The target is a MarR family winged helix-turn-helix transcriptional regulator from Paenibacillus, with this sequence: MSTDHKPDMPQINRALIEQIRENSARAVLFHQAIADEYGLNATDHKCLMFLSQGEGEGVTAGQLAELTGLTTGAVTSIIDRLEKAGFARREKDPNDRRKVIVRAIPEQVARIGERFRSIQDNTLKLLSRYSEQELQVILDFLQASNQMSMDEIERIHGKD

The starting design is a 64-residue minibinder with two helices: SNEDILIYLSSMIQFSLSYINVLLFERADSDDDEDKEEIDKLIDEQLDHYKFFSEMYEKFEKKQ

Backbone model:
């Protein structure tokens, strides 16, 4: 009884816990490096997706501010960054030459996705090293781990 | 292509989830309530990004 003071953890479990933390930290660094490649922050990427969602009709800065809940000044700065990076452009509204509209440049936006395609290819190559049965175990673990993270967030919020 | 936009959105989703996991580990390691409050603000910010990019992913996926 008294000699059983400290719970033993299998060495493999300790190693897995360490790799879960390392994998998350490495994923942040990797995705952050690619996302920052163009000088864009997360809010810039959000605005670019709003612009890309349309059917080719542009929006004004005021409309983008309404859609995002940001100030007009913040939206103007975002449009400047997107235009400088080549993902959007300002144009005159054909129906009102005094209005400036902002459009995404679809083929340039798609090039961001192309940047991530090589990673998808390398991931598929890595997955090919495992049997289907082994992949199913990895999948089950990853799905459960994702749910655990969401449950922890709910606990932190003190859900009402 | 639409596939490239979906890959782009998937990467933004993965970034937000990975960052949330890092923040949850940091929170678990902290004994300082002020530090935890700052971490919780960052978690909430990343959760908002995750929800936004996930909703956008669904919209682009439905356009196929």
């Amino acid at each position: 009884m008294s000699t059983d003071h400290k719970p033993d953890m299998p060495q493999i479990n300790r190693a897995l816990i360490e790799q879960i933390r390392e994998n998350s930290a490495r994923a942040v660094l990797f995705h952050q490096a690619i996302a920052d490649e163009y000088g864009l922050n997360a809010t810039d990427h959000k605005c670019l997706m709003f612009l890309s969602q349309g059917e080719g009709e542009g929006v004004t800065a005021g409309q983008l501010a309404e859609l995002t809940g940001l100030t007009t000044g913040a939206v103007t700065s975002i449009i400047d960054r997107l235009e400088k990076a080549g993902f959007a452009r300002r144009e005159k509204d054909p129906n009102d030459r005094r209005k400036v509209i902002v459009r995404a440049i679809p083929e340039q936006v798609a090039r961001i996705g192309e940047r991530f395609r090589s990673i998808q290819d390398n991931t598929l190559k890595l997955l090919s090293r495992y049997s289907e049965q082994e992949l199913q175990v990895i999948l089950d673990f990853l799905q459960a781990s994702n749910q655990m993270s969401m449950d922890e967030i709910e606990r932190i919020h003190g859900k009402d | 292509s639409n596939e490239d936009i979906l890959i782009y959105l998937s990467s933004m989703i993965q970034f937000s989830l990975s960052y949330i996991n890092v923040l949850l580990f940091e929170r678990a390691d902290s004994d300082d309530d002020e530090d935890k409050e700052e971490i919780d603000k960052l978690i909430d910010e990343q959760l908002d990004h995750y929800k936004f990019f996930s909703e956008m992913y669904e919209k682009f996926e439905k356009k196929q």

The site is mostly helical. The binder's first helix runs past target Val109 to Gln120, His45 and Met49, and on to Ile20 through His31. Its second helix meets target Ala42 to Gln53, and both reach the stretch from Ser149 to His157. Nothing here is measured: every structure and effect comes from a structure prediction model. Each round tests a replacement on the reference, the best design so far.

## Round 1: position 27

With p.Arg27Tyr, the binder's predicted hold on the target is essentially unchanged. Binder Arg27 lies against target Ile156, close to the like charge of Arg155. Tyrosine keeps the contact and removes that charge pairing, which apparently costs little.

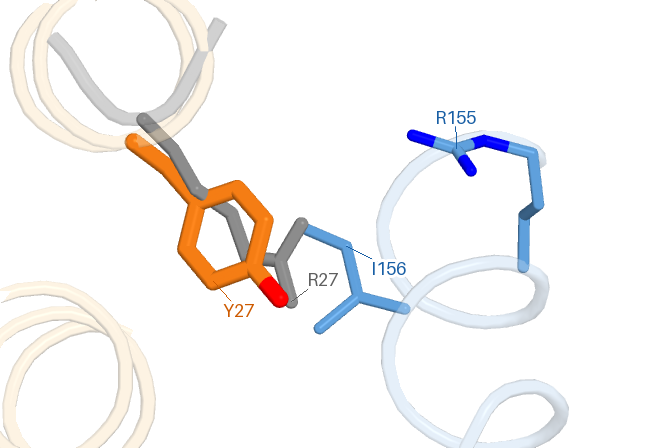
The replacement p.Arg27Tyr near target Arg155 and Ile156, with the old side chain gray, the new one orange and target residues blue. These views use one predicted model apiece and draw its polar contacts as dashes; some don't hold up in repeat predictions, and the text doesn't count them.

## Round 2: position 19

Should the binder carry p.Tyr19Phe, its affinity is expected to hold steady. Either ring rests on target Val28 from the first helix, so the hydroxyl seems dispensable at this nonpolar contact.

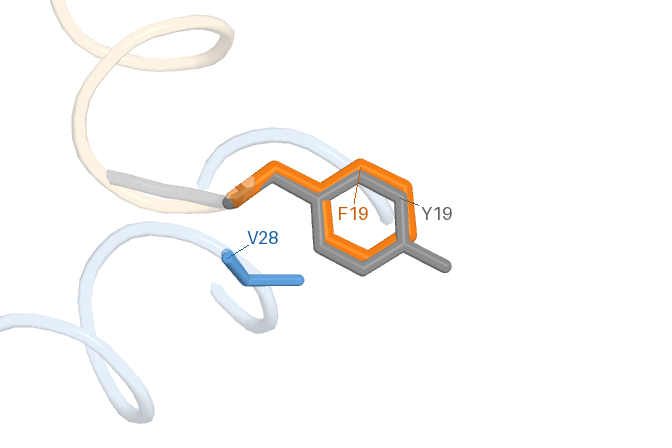
Binder p.Tyr19Phe beside target Val28.

## Round 3: position 12

Per the model, binding after p.Met12Arg moves neither up nor down. Arginine's long chain leans on target His45, as methionine does. Elsewhere, binder Ser11 gains a hydrogen bond to target His31 and binder Asp40 reaches target Ile156, while binder Leu24 leaves target Ile153.

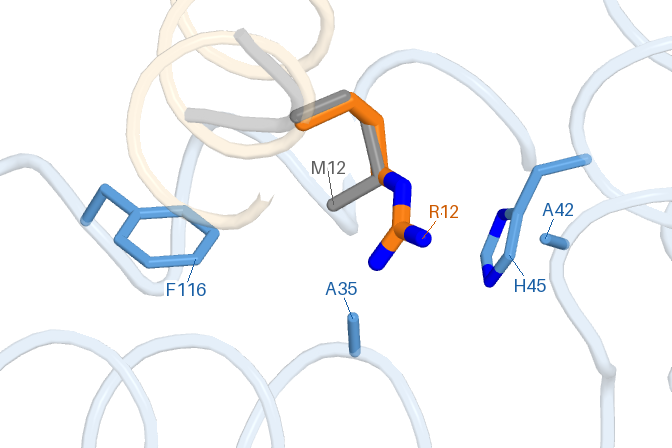
Binder p.Met12Arg with target Ala35, Ala42, His45 and Phe116.

## Round 4: position 1

With p.Ser1Val, the modelled grip stays about the same. Both residues only graze target Ala110 from the binder's tip, probably too lightly for the added nonpolar surface to matter.

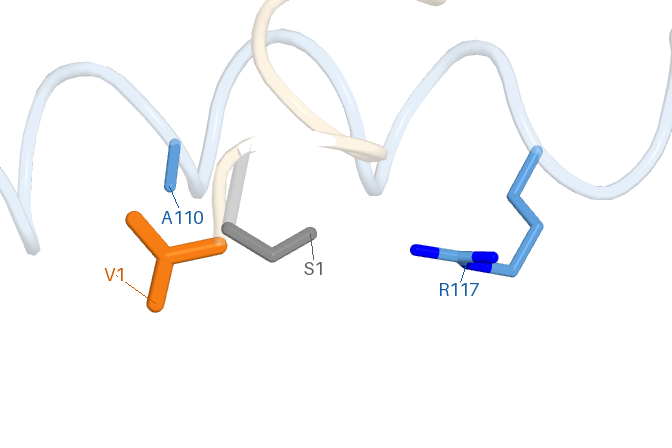
Binder p.Ser1Val near target Ala110 and Arg117.

## Round 5: position 47

If the binder carries p.Leu47Phe, its predicted affinity stays level. This second-helix position trades target Met150 for Ile153 and His157. Binder Tyr50 takes over at Met150 and binder Asp40 meets target Ile156, but binder Leu24 loses Ile153 and binder Asp48 loses its salt bridge to target Lys46. The larger ring seems merely to redistribute contacts.

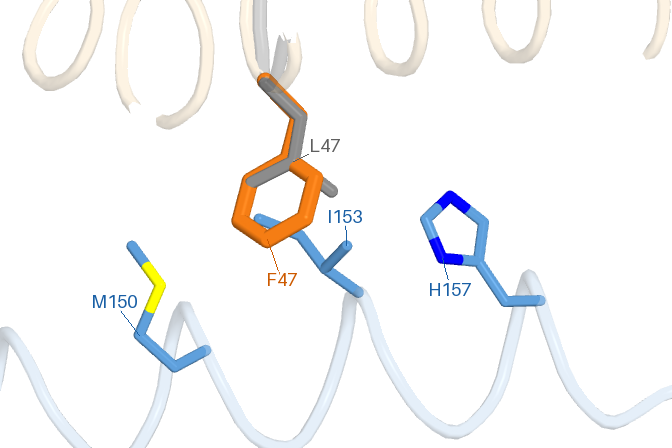
Binder p.Leu47Phe among target Met150, Ile153 and His157.

## Round 6: position 59

Per the model, binding after p.Lys59Tyr moves upward. Near the end of the second helix, binder Lys59 hardly reaches target Gln53, whereas tyrosine settles against it. A broad ring may cover this loop residue better than a flexible chain, enough to outweigh the lost hydrogen bond from binder Lys63 to the Gln53 backbone. This design becomes the reference.

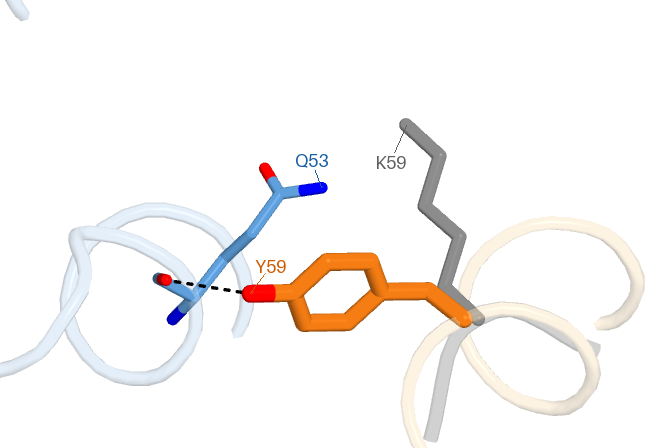
Binder p.Lys59Tyr beside target Gln53.

## Round 7: position 4

With p.Asp4Leu, the predicted hold tightens. Early in the first helix, binder Asp4 touches target Ala110 and forms a salt bridge with Arg117, but sits near the like charge of Glu114. Leucine gives up the bridge and lies across target Ala110, Gly113 and Glu114. Binder Ile5 also gains target Met49, while binder His49 slips off target Lys46.

Alanine and glycine leave a helix surface open to a larger side chain, so better coverage and relief of repulsion may both contribute. Leu4 joins Tyr59 in the reference.

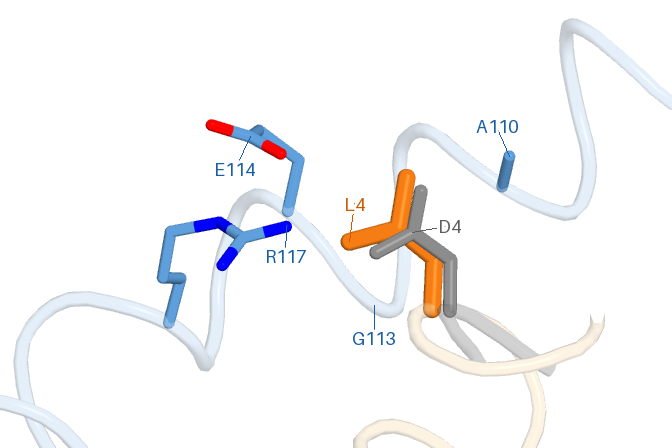
Binder p.Asp4Leu with target Ala110, Gly113, Glu114 and Arg117.

## Round 8: position 15

Should the binder carry p.Phe15Tyr, its computed affinity will remain about where it is. The ring stays on target Val28 and His31, and the hydroxyl adds a hydrogen bond to Gln32. That bond may only repay the hydrogen bonds to water that it displaces.

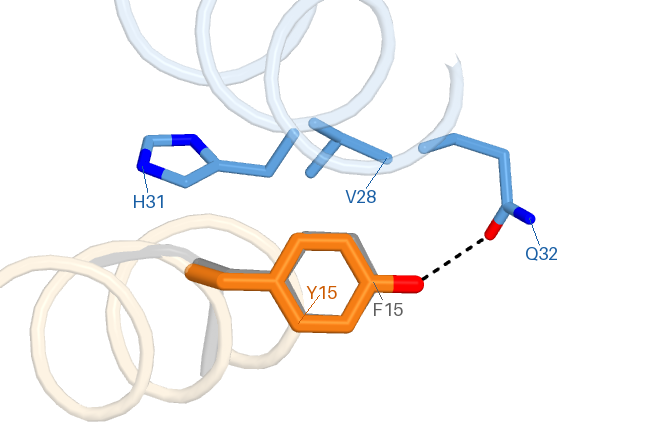
Binder p.Phe15Tyr against target Val28, His31 and Gln32.

## Round 9: position 40

Modelled binding after p.Asp40Ser shifts in neither direction. Both side chains just brush target Ile156 from the second helix, suggesting a peripheral position. Binder Ser11 gains a backbone hydrogen bond with target His31, and binder Asp48 loses its bridge to target Lys46.

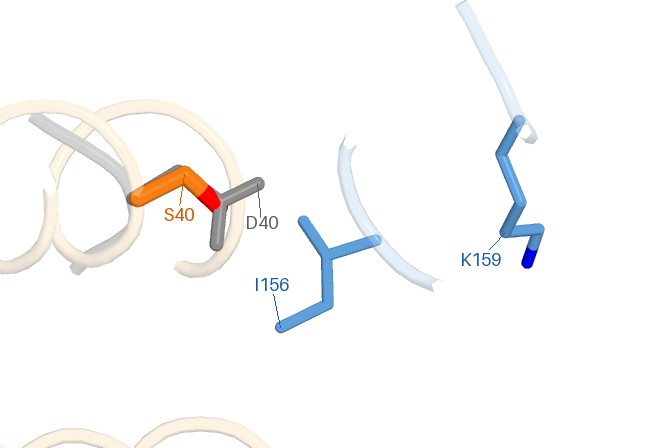
Binder p.Asp40Ser near target Ile156 and Lys159.

## Round 10: position 18

With p.Ser18Asp, the binder is predicted to hold on much as before. This first-helix contact moves from target Ser24 to Ala27, and binder Ile7 loses target Gln120. The new charge finds no salt bridge, yet appears tolerated.

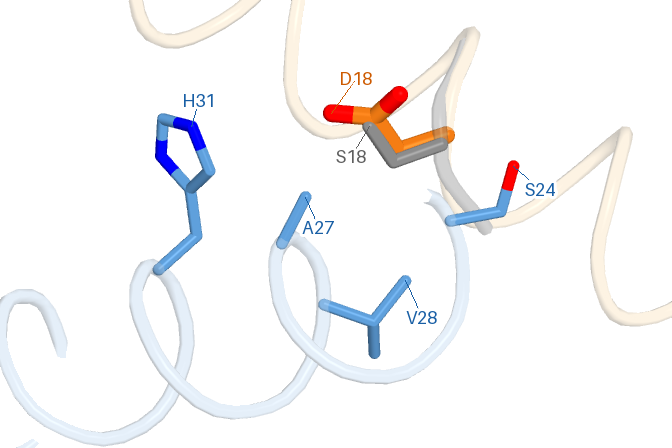
Binder p.Ser18Asp with target Ser24, Ala27, Val28 and His31.

## Round 11: position 52

Should the binder carry p.Phe52Glu, its affinity is expected to fall. From the second helix, binder Phe52 spans target Lys46, Met49 and Phe50. Glutamate keeps only Lys46, forming a salt bridge as binder Asp48 loses its own. Binder Met12 and Met56 gain target Phe116 and Lys46 respectively, while binder Ile7 and His49 lose target Gly113 and Ala42.

The likely cost is uncovering a hydrophobic patch, for which an ion pair is a poor substitute. Phe52 stays.

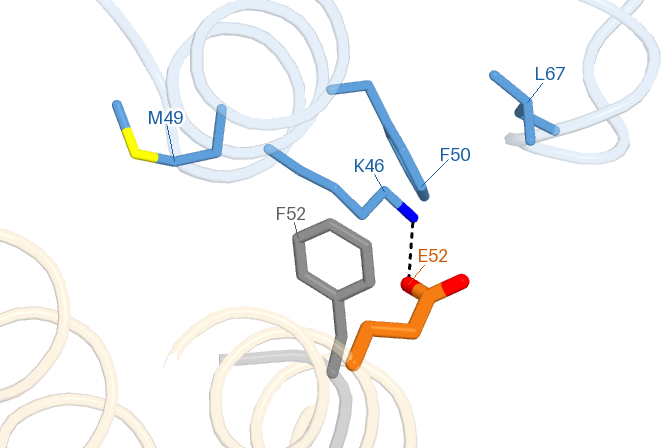
Binder p.Phe52Glu with target Lys46, Met49, Phe50 and Leu67.

## Round 12: position 50

Per the model, p.Tyr50Lys leaves binding roughly level with the reference. Binder Tyr50 only skims target Met150, and lysine finds no lasting partner, so there seems little to lose here. Binder Leu24 and Phe25 also let go of target Glu152 and Ile20 respectively, without evident penalty.

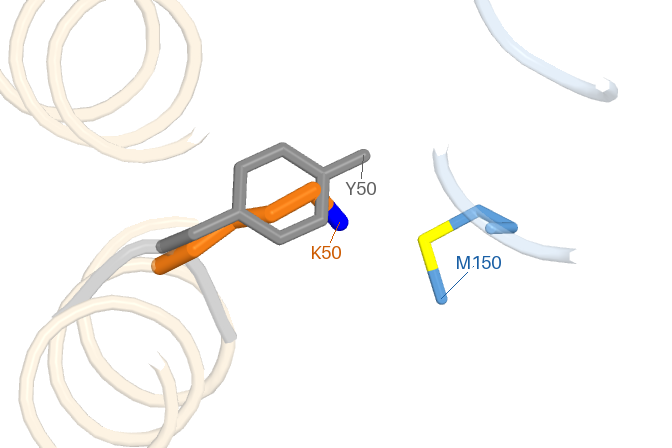
Binder p.Tyr50Lys near target Met150.

## Round 13: position 43

With p.Ile43Met, the computed hold barely changes. Binder Ile43, on the second helix, rests against target Ile153, while methionine merely grazes Ile156. The original contact may contribute little, perhaps because binder Leu24 also covers Ile153.

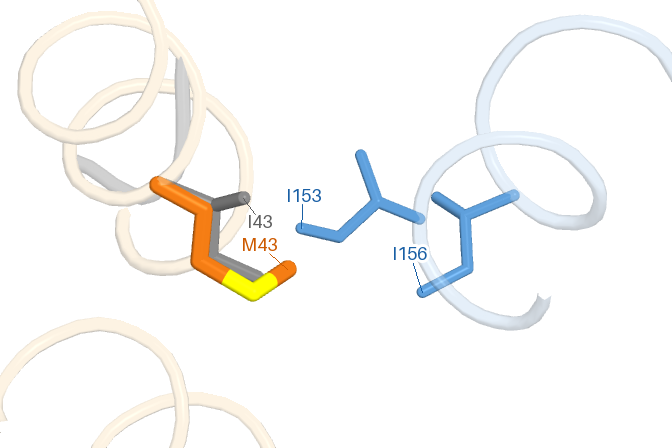
Binder p.Ile43Met near target Ile153 and Ile156.

## Round 14: position 20

If the binder carries p.Ile20Leu, its affinity is predicted to hold steady. Moving the side chain's branch turns a glancing touch on target Ile153 into a fuller contact from the first helix. Extra packing on this already covered residue seems to add little.

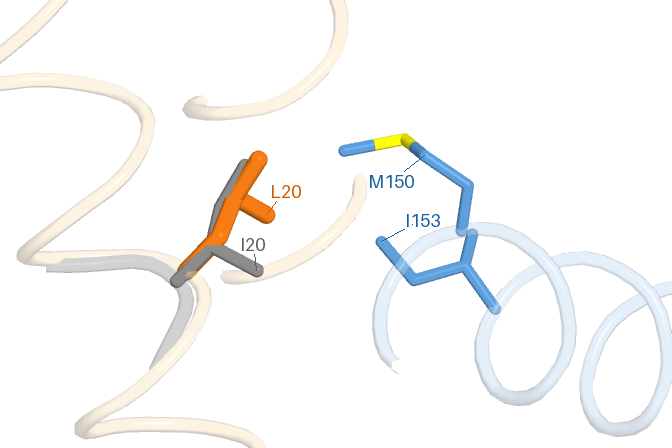
Binder p.Ile20Leu near target Met150 and Ile153.

## Round 15: position 49

Per the model, binding after p.His49Met moves neither up nor down. Methionine sits against target Ala42 from the second helix, just as histidine does, so the imidazole ring appears unnecessary for that contact. Binder Asp48 loses its salt bridge to target Lys46.

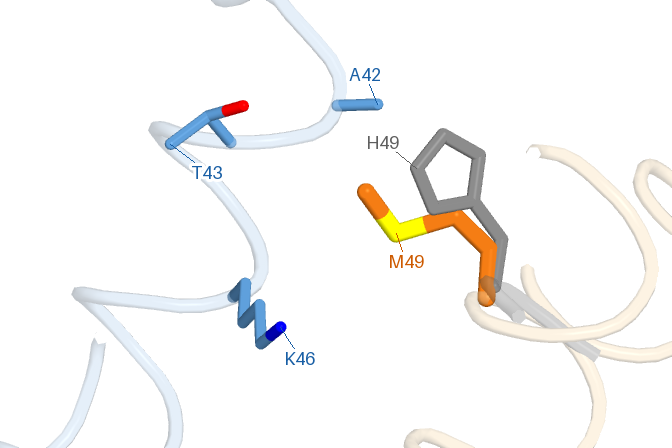
Binder p.His49Met with target Ala42, Thr43 and Lys46.

## Round 16: position 43

With p.Ile43Val, the predicted grip is much the same. Valine is a carbon shorter but still reaches target Ile153. Together with the methionine result, this suggests a position indifferent to the exact shape of a nonpolar side chain.

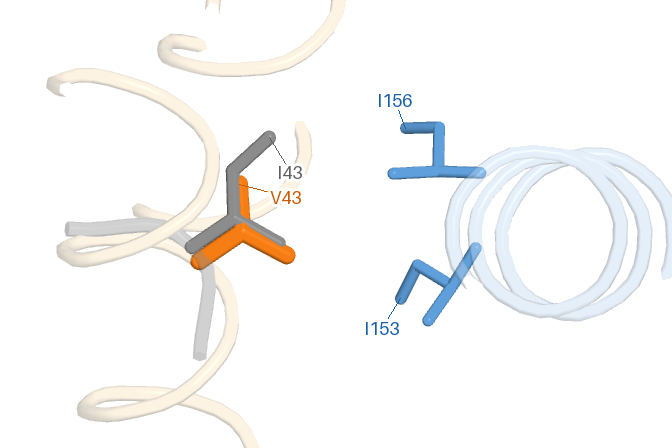
Binder p.Ile43Val beside target Ile153 and Ile156.

## Round 17: position 52

Should the binder carry p.Phe52Met, its modelled affinity will drop. Methionine retains target Lys46 and Phe50 but misses target Met49. As with glutamate, binder Met12 gains target Phe116 and binder Ile7 loses target Gly113.

Both replacements forfeit target Met49, and this one is nonpolar, so charge alone cannot explain both losses. The patch probably needs the breadth of the ring, and the reference keeps Phe52.

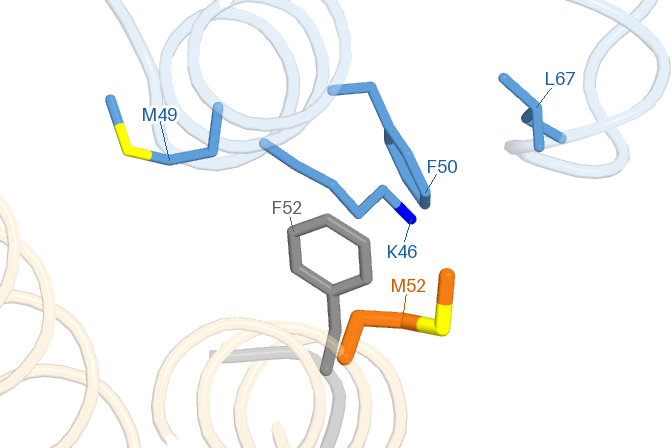
Binder p.Phe52Met with target Lys46, Met49, Phe50 and Leu67.

## Round 18: position 4

Computed binding after p.Leu4Tyr stays level with the reference. Tyrosine covers target Ala110, Gly113 and Glu114 as leucine does, and adds a hydrogen bond to Arg117. What seems to count is an uncharged side chain large enough to cover this surface. Leu4 remains.

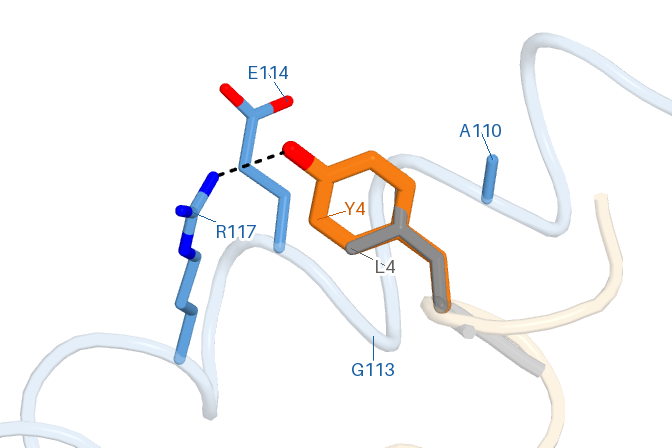
Binder p.Leu4Tyr with target Ala110, Gly113, Glu114 and Arg117.

## Round 19: position 49

With p.His49Asp, the predicted hold on the target tightens. Binder His49 touches target Ala42, whereas aspartate lies against target Lys46 and takes over the salt bridge from binder Asp48.

Methionine here also displaces the Asp48 bridge, but supplies none of its own and brings no gain. Position 49 may therefore be the better place from which to pair with Lys46, since it adds packing as well. Asp49 enters the reference.

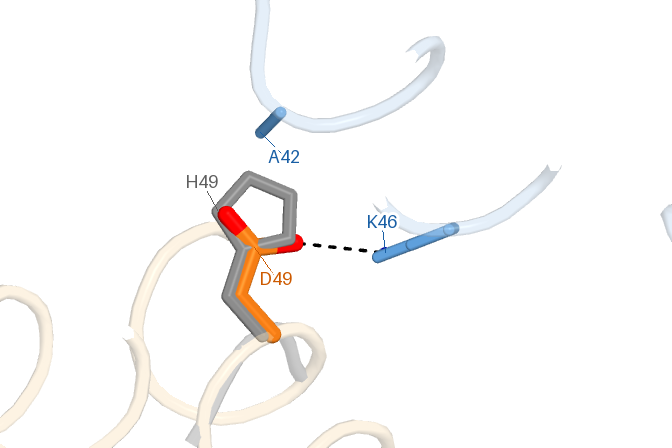
Binder p.His49Asp with target Ala42 and Lys46.

## The resulting design

The best design carries p.Asp4Leu + p.His49Asp + p.Lys59Tyr. It is predicted to bind far better than the starting design, and its interface is modelled with confidence.

Its sequence is: SNELILIYLSSMIQFSLSYINVLLFERADSDDDEDKEEIDKLIDEQLDDYKFFSEMYEYFEKKQ

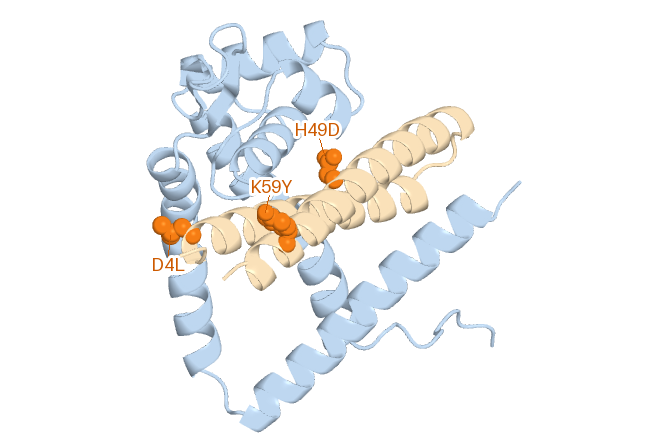
The final complex, with the target pale blue, the binder pale orange and the side chains that differ from the start as orange spheres.

## What the target wants

The predictions favor a broad aromatic side chain at binder position 52, where phenylalanine spans target Lys46, Met49 and Phe50. They favor a sizeable uncharged residue, leucine or tyrosine, at position 4 over target Ala110, Gly113 and Glu114, and aspartate at 49 facing target Lys46. At 59 they favor tyrosine, which in the final model lies on target Gln53 and hydrogen bonds to the backbone of Gly54.

Other contacts are extensive in the model but untested by replacement. Binder Tyr8 hydrogen bonds to target His45 and nestles among Leu48, Met49, Val109 and Ile112. Binder Ile7 covers target Phe116, and binder Phe53, Met56 and Phe60 line the target from His45 to Gln53. Binder Glu3 and Asp29 pair with target Arg117 and Arg21 respectively.

The predictions argue against trading the ring at binder position 52 for a slimmer or charged side chain, and against aspartate at position 4, near target Glu114. They show little reward for adding hydrogen bonds to rings or other side chains that already pack, as at binder positions 4 and 15, or for adjusting the packing around target Ile153 and Ile156.